The target is a GyrI-like small molecule binding domain-containing protein from a Methanophagales archaeon.

Target sequence: MKLAESGEVKVKTTKPQEVAFAVHKGSYQKLGEVFGKLVQWMEENRYAIVGPSVTVCYNDPHTTPEEELVSECQFPVRKRR

Starting nanobody, numbered sequentially along the chain: QVQLQESGGGLVQAGGSLRLSCAASGSIYRILYSGWYRQAPGKEREQVAGITNGGTTYYADSVKGRFTISRDNDTVYLQMNSLKPEDTAVYYCAAIVLPADRPYDVGAYWGQGTQVTVSS

All structures and binding outcomes here are computed predictions, and none comes from an experiment.

## Trial 1: Positions 52 and 96

The binder's threonine 52 is mutated to asparagine and isoleucine 96 to leucine. The pair is strongly disfavored by the calculation. In the starting design, Thr52 of CDR2 lies against the target's helical Phe35 and Gly36, and Ile96 of CDR3 also meets Phe35. The variant has no reliable placement, perhaps because both side chains at this aromatic patch change shape together.

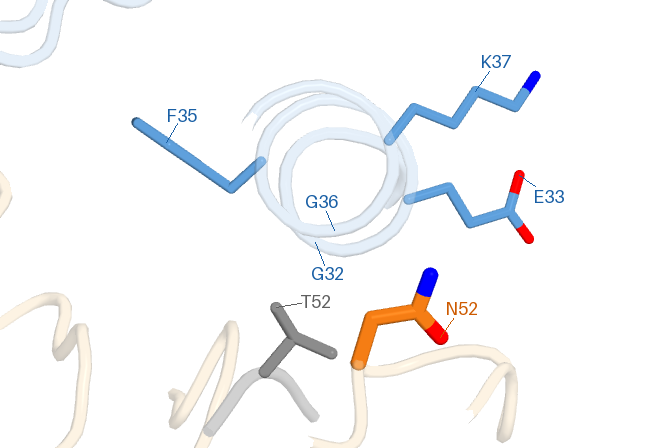
Threonine 52 to asparagine near target Gly32, Phe35 and Gly36, with the old side chain gray, the new one orange and target residues blue. These views use one predicted model apiece and draw its polar contacts as dashes; a bond that most other predictions lack is treated as absent in the text.

## Trial 2: Positions 52, 54 and 96

Threonine 52 to asparagine and isoleucine 96 to leucine are joined by glycine 54 to glutamate. Computed binding again falls far below that of the starting design. Gly54 in CDR2 has no consistent target contact, and an acidic side chain there does not restore a credible complex.

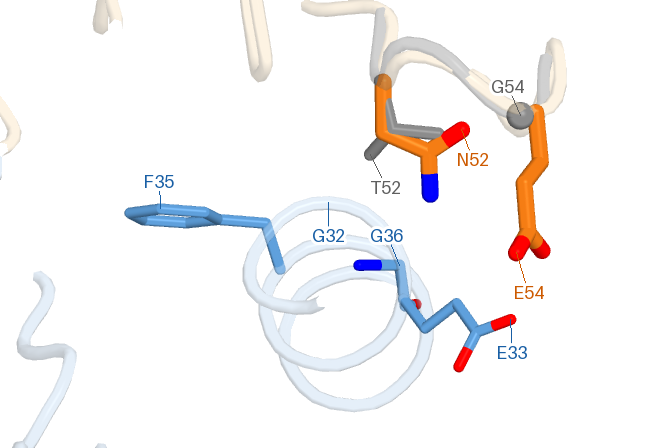
Threonine 52 to asparagine and glycine 54 to glutamate, overlaid on the earlier pose near target Gly32, Glu33, Phe35 and Gly36.

## Trial 3: Positions 52, 96 and 108

Threonine 52 to asparagine and isoleucine 96 to leucine now come with alanine 108 to serine. This is a much better predicted binder and becomes the best design so far. Asn52 hydrogen bonds to the backbone of target Gly32 and rests on Gly32 and Gly36, whose lack of side chains leaves the helix backbone accessible. Leu96 keeps the contact with target Phe35.

Only Ser108 distinguishes this variant from trial 1, so it is decisive in this background. Its faint new contact with target Ser53 does not explain so large an effect.

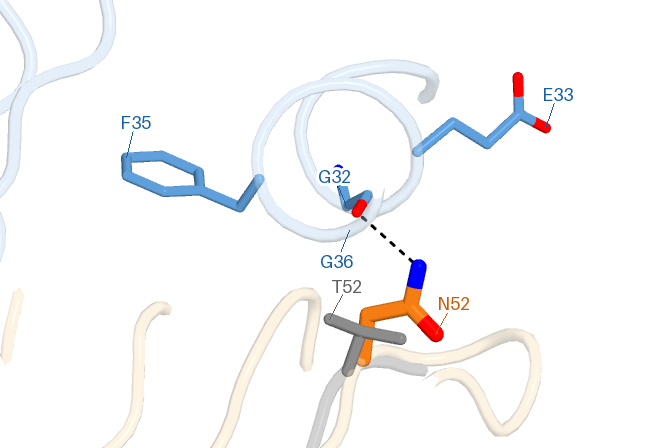
Threonine 52 to asparagine beside target Gly32, Glu33, Phe35 and Gly36.

## Trial 4: Positions 30, 52, 105 and 108

The mutations are arginine 30 to glutamate, asparagine 52 to threonine, aspartate 105 to glutamate and serine 108 to arginine. The result is far inferior by the score, with no dependable pose. Arg30, Asp105 and Ser108 only graze the target, at Gln29, His62 and Ser53 respectively. Removing the Asn52 amide, or crowding position 108 with arginine, could each be responsible.

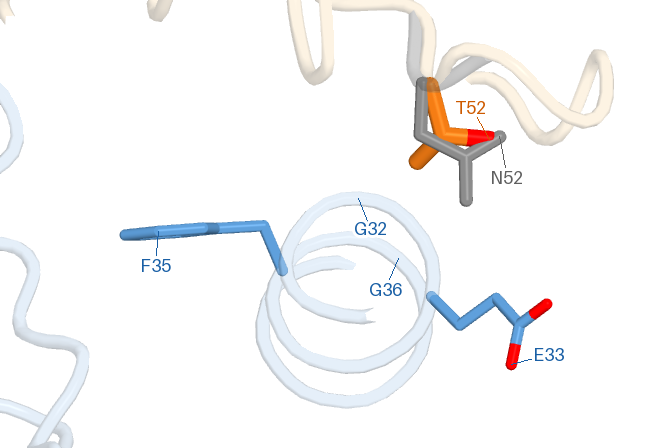
Asparagine 52 to threonine, overlaid on the earlier pose by target Gly32, Phe35 and Gly36.

## Trial 5: Positions 52, 57, 59 and 104

Asparagine 52 is changed to glutamate, threonine 57 to tyrosine, tyrosine 59 to arginine and tyrosine 104 to valine. Computed binding drops steeply, and the binder's placement is uncertain. A glutamate carboxylate cannot donate a hydrogen bond as Asn52 can, and valine may be too short to reach target Pro61, where the Tyr104 ring rests. Thr57 and the backbone of Tyr59 adjoin target Glu43, so that site may also be disturbed.

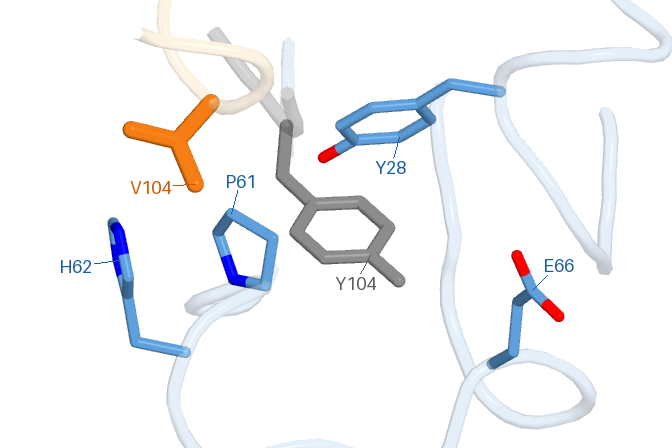
Tyrosine 104 to valine, overlaid on the earlier pose near target Tyr28, Pro61 and His62.

## Trial 6: Positions 32 and 105

Leucine 32 to alanine and aspartate 105 to asparagine give a much poorer predicted binder. No convincing complex emerges. Leu32 of CDR1 covers target Gln29 and Gly32, whereas Asp105 merely brushes target His62. Lost nonpolar bulk is a plausible cause, though the lost charge may contribute.

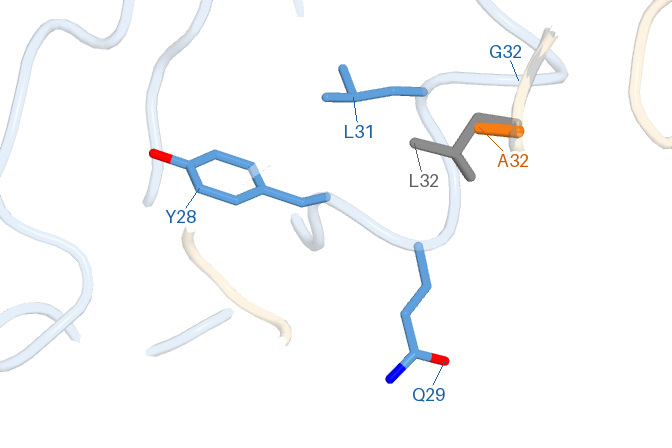
Leucine 32 to alanine, overlaid on the earlier pose by target Gln29, Leu31 and Gly32.

## Trial 7: Positions 30, 52 and 56

Arginine 30 becomes glutamate, while asparagine 52 and threonine 56 both become glutamine. The calculation disfavors this set heavily. Gln52 still touches target Gly32 but no longer bonds to its backbone, and neither Glu30 nor Gln56 holds a contact. The binder's Tyr58 leaves target Ile49 for Gly36 and Gln40. The longer side chains seem to fit poorly against the flat helix face, displacing CDR2.

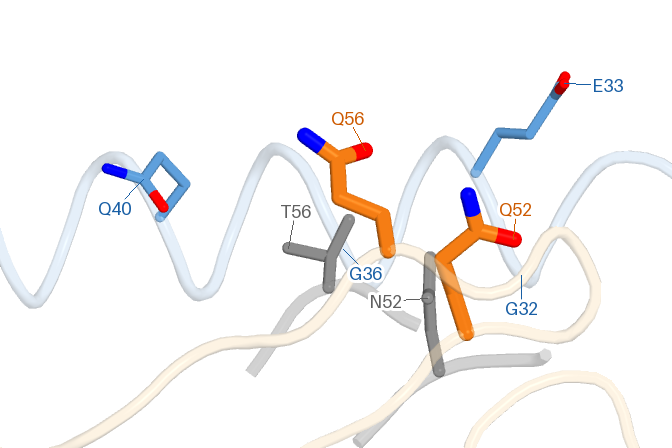
Asparagine 52 and threonine 56, both to glutamine, alongside target Gly32, Gly36 and Gln40.

## Trial 8: Positions 30, 32 and 106

This trial combines arginine 30 to threonine, leucine 32 to tyrosine and valine 106 to phenylalanine. By the score it is greatly inferior, and its pose is unresolved. Leu32 sits on target Gln29 and Gly32, and Val106 on neighboring Tyr28 and Leu31. Putting aromatic rings at both positions may overfill this end of the helix, while Arg30 has little contact to lose.

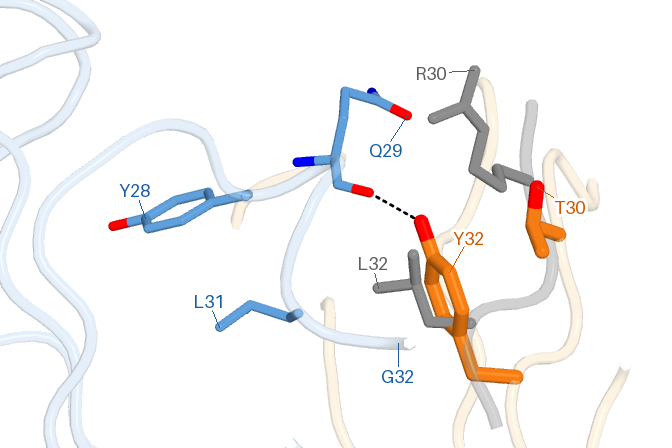
Leucine 32 to tyrosine and arginine 30 to threonine near target Tyr28, Gln29, Leu31 and Gly32.

## Trial 9: Positions 30, 52, 55 and 105

With arginine 30 to serine, asparagine 52 to threonine, glycine 55 to aspartate and aspartate 105 to glutamate, computed binding goes down. Ser30 gains a hydrogen bond to target Gln29, but Thr52 touches target Gly32 and Glu33 without asparagine's backbone bond. Asp55 and Glu105 find no lasting partner. The binder's Tyr33 also loses target Val39, and its framework Tyr37 loses a bond to the target Gly51 backbone. The peripheral gain apparently cannot offset these central losses.

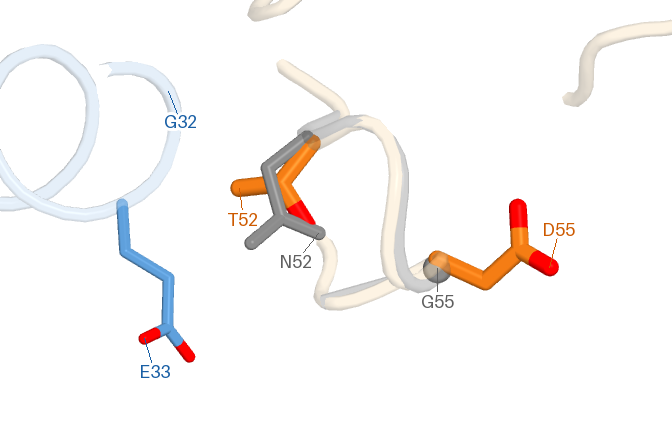
Asparagine 52 to threonine and glycine 55 to aspartate near target Gly32 and Glu33, with the old binder overlaid on the new pose.

## Trial 10: Positions 32 and 33

Leucine 32 to isoleucine is paired with tyrosine 33 to aspartate. The variant is a far poorer predicted binder and lacks a trustworthy pose. Tyr33 of CDR1 occupies a hydrophobic patch formed by target Phe35, Val39 and Phe75, where a small, charged side chain would be costly to bury. This is the likelier cause, although branching at position 32 may also matter.

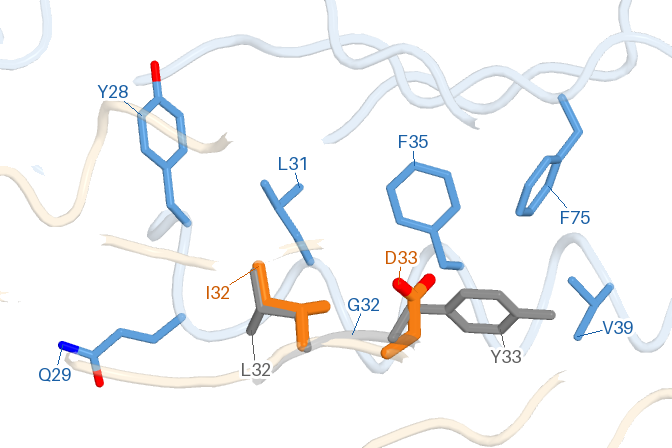
Tyrosine 33 to aspartate and leucine 32 to isoleucine, overlaid on the earlier pose near target Gly32, Phe35, Val39 and Phe75.

## Trial 11: Positions 52, 54, 55 and 108

Asparagine 52 changes to threonine, glycine 54 to glutamate, glycine 55 to aspartate and serine 108 to threonine. The combination is disfavored by a wide margin in the calculation. Thr108 gains a hydrogen bond to the target Ser53 backbone, but Thr52 only skims the helix. Glu54 approaches the like-charged target Glu33, and Asp55 has no steady partner. A looser CDR2 is a reasonable inference, though no single mutation is isolated.

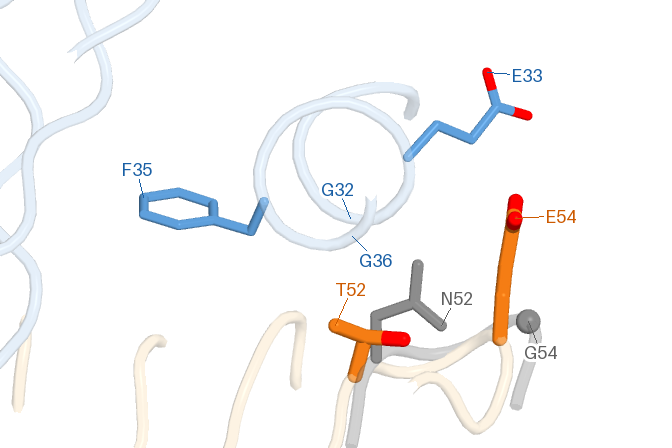
Asparagine 52 to threonine and glycine 54 to glutamate by target Gly32, Glu33, Phe35 and Gly36.

## Trial 12: Positions 29, 58 and 104

Tyrosine 29 to serine, tyrosine 58 to lysine and tyrosine 104 to tryptophan send computed binding sharply down. The model cannot place the binder with confidence. Tyr58 of CDR2 spans target Val39, Glu43 and Ile49, and lysine could pair with the glutamate but would probably cover the nonpolar residues poorly. The rings resting on target Gln29 and Pro61 are replaced at the same time, so the cause may be shared.

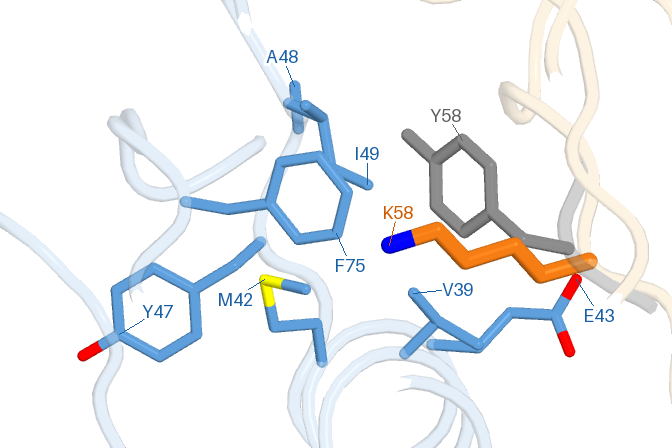
Tyrosine 58 to lysine, overlaid on the earlier pose among target Val39, Glu43, Ile49 and Phe75.

## Trial 13: Positions 57 and 104

Threonine 57 is replaced by aspartate and tyrosine 104 by tryptophan. This pair is far inferior by the score and yields no settled complex. Aspartate would put a negative charge beside target Glu43, which Thr57 lightly touches. Tryptophan may also be too large for the place Tyr104 takes against target Pro61.

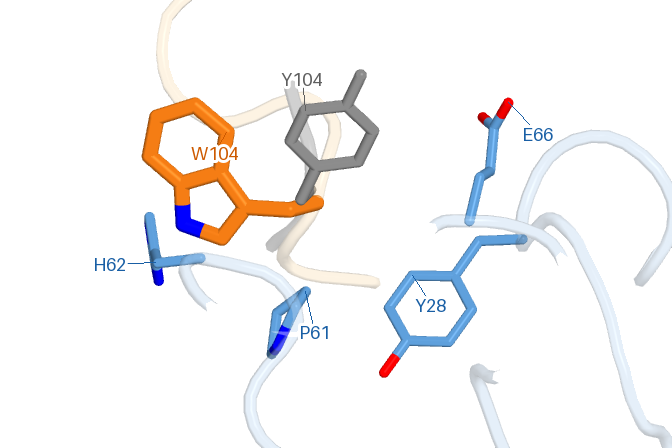
Tyrosine 104 to tryptophan, overlaid on the earlier pose near target Tyr28, Pro61 and His62.

## Trial 14: Positions 30 and 54

Arginine 30 to aspartate and glycine 54 to glutamate are favored by the calculation, and both join the best design so far. Asp30 gives up arginine's marginal contact with target Gln29. Glu54 now lies against target Glu33, adding contact but bringing like charges together. Elsewhere, the binder's Tyr104 gains target His62 and its Val106 loses target Leu31. These contacts do not clearly explain the gain, and Glu54 also appears in the disfavored trials 2 and 11.

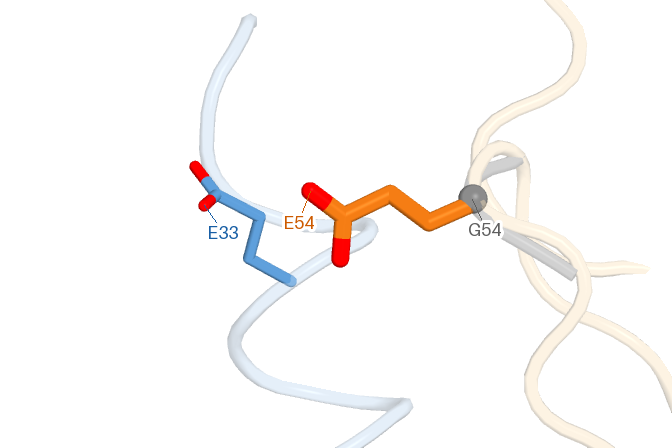
Glycine 54 to glutamate next to target Glu33.

## Trial 15: Positions 29, 58 and 108

The mutations are tyrosine 29 to isoleucine, tyrosine 58 to arginine and serine 108 to aspartate. They make a much poorer predicted binder, without a well-defined pose. Isoleucine cannot reproduce the Tyr29 hydrogen bond to target Gln29, and aspartate brings charge close to target Ser53. Arginine at 58, like lysine earlier, may be a poor substitute for a ring over target Val39 and Ile49.

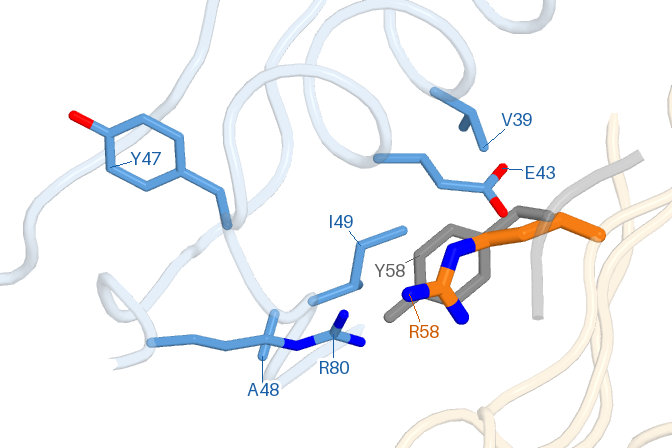
Tyrosine 58 to arginine, overlaid on the earlier pose by target Val39, Glu43 and Ile49.

## Trial 16: Positions 29, 58, 101 and 107

Tyrosine 29 becomes arginine, tyrosine 58 phenylalanine, and both aspartate 101 and glycine 107 glutamate. Computed binding goes up, and all these mutations are carried forward. Phe58 retains the packing on target Val39, Glu43 and Ile49 without the hydrogen bond to the Ile49 backbone, suggesting that the ring matters more than the hydroxyl. Arg29 keeps only slight contact with target Gln29, and the CDR3 glutamates make no stable contacts. The interface thus shows what is tolerated, but not why the prediction improves.

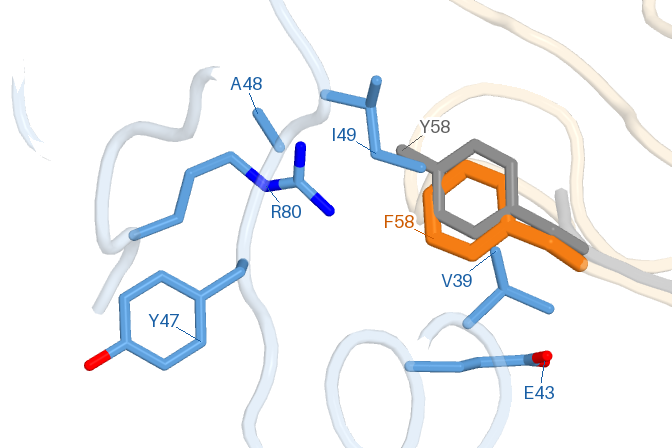
Tyrosine 58 to phenylalanine against target Val39, Glu43 and Ile49.

## Trial 17: Positions 29, 32 and 53

Arginine 29 to valine, leucine 32 to alanine and asparagine 53 to aspartate give a design that is inferior by the score. Val29 loses touch with target Gln29, Ala32 hardly reaches the target Gly32 that leucine covers, and Asp53 sits at the edge of acidic target Glu33. CDR3 gains contacts with target Tyr28, Leu31 and Ser53, but these apparently do not compensate. As in trial 6, shortening Leu32 is a plausible contributor.

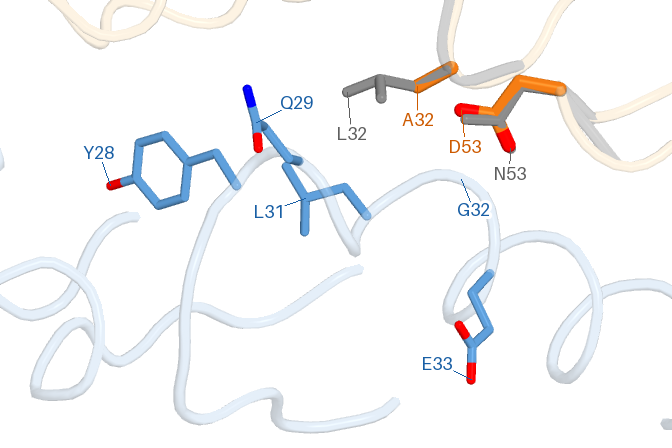
Leucine 32 to alanine and asparagine 53 to aspartate near target Gln29, Leu31, Gly32 and Glu33.

## The resulting design

The best design overall comes from trial 16 and accumulates the mutations of trials 3, 14 and 16. It is a far better predicted binder than the starting nanobody, with a confidently modelled interface.

Final sequence: QVQLQESGGGLVQAGGSLRLSCAASGSIRDILYSGWYRQAPGKEREQVAGINNEGTTFYADSVKGRFTISRDNDTVYLQMNSLKPEDTAVYYCAALVLPAERPYDVESYWGQGTQVTVSS

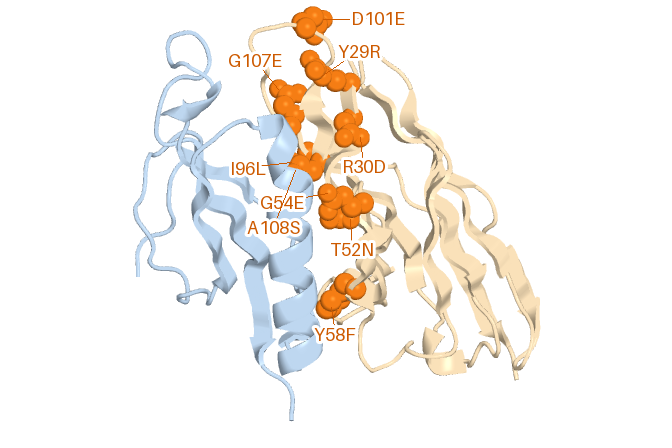
The final complex, with the target pale blue, the binder pale orange and side chains that differ from the start as orange spheres.

The predictions favor nonpolar coverage of the target's helix and adjoining strands: binder Tyr33 on Phe35, Val39 and Phe75, Leu96 on Phe35, and an aromatic ring at binder position 58 over Val39 and Ile49. Target Gly32 and Gly36 suit the close fit of binder Leu32, Asn52 and Thr56, with the asparagine bonding to the backbone, provided Ser108 accompanies the Asn52 and Leu96 pair.

Framework contacts, never mutated here, complete the modelled interface. Binder Tyr37 and Gln47 bond to the backbone of target Gly51 and Ile49, and binder Trp110 rests on target Pro52. The binder's Glu44, Glu46 and Asp61 pair with target arginines 46, 78 and 80, and its Lys64 with target Glu43.

Binder positions 29, 30, 54, 101 and 107 can accept charge. The predictions argue against charge at 33 or 58, against replacing Leu32, Asn52, Tyr104 or Ser108, and against long side chains facing the helix glycines, although each warning rests on mutations made in combination.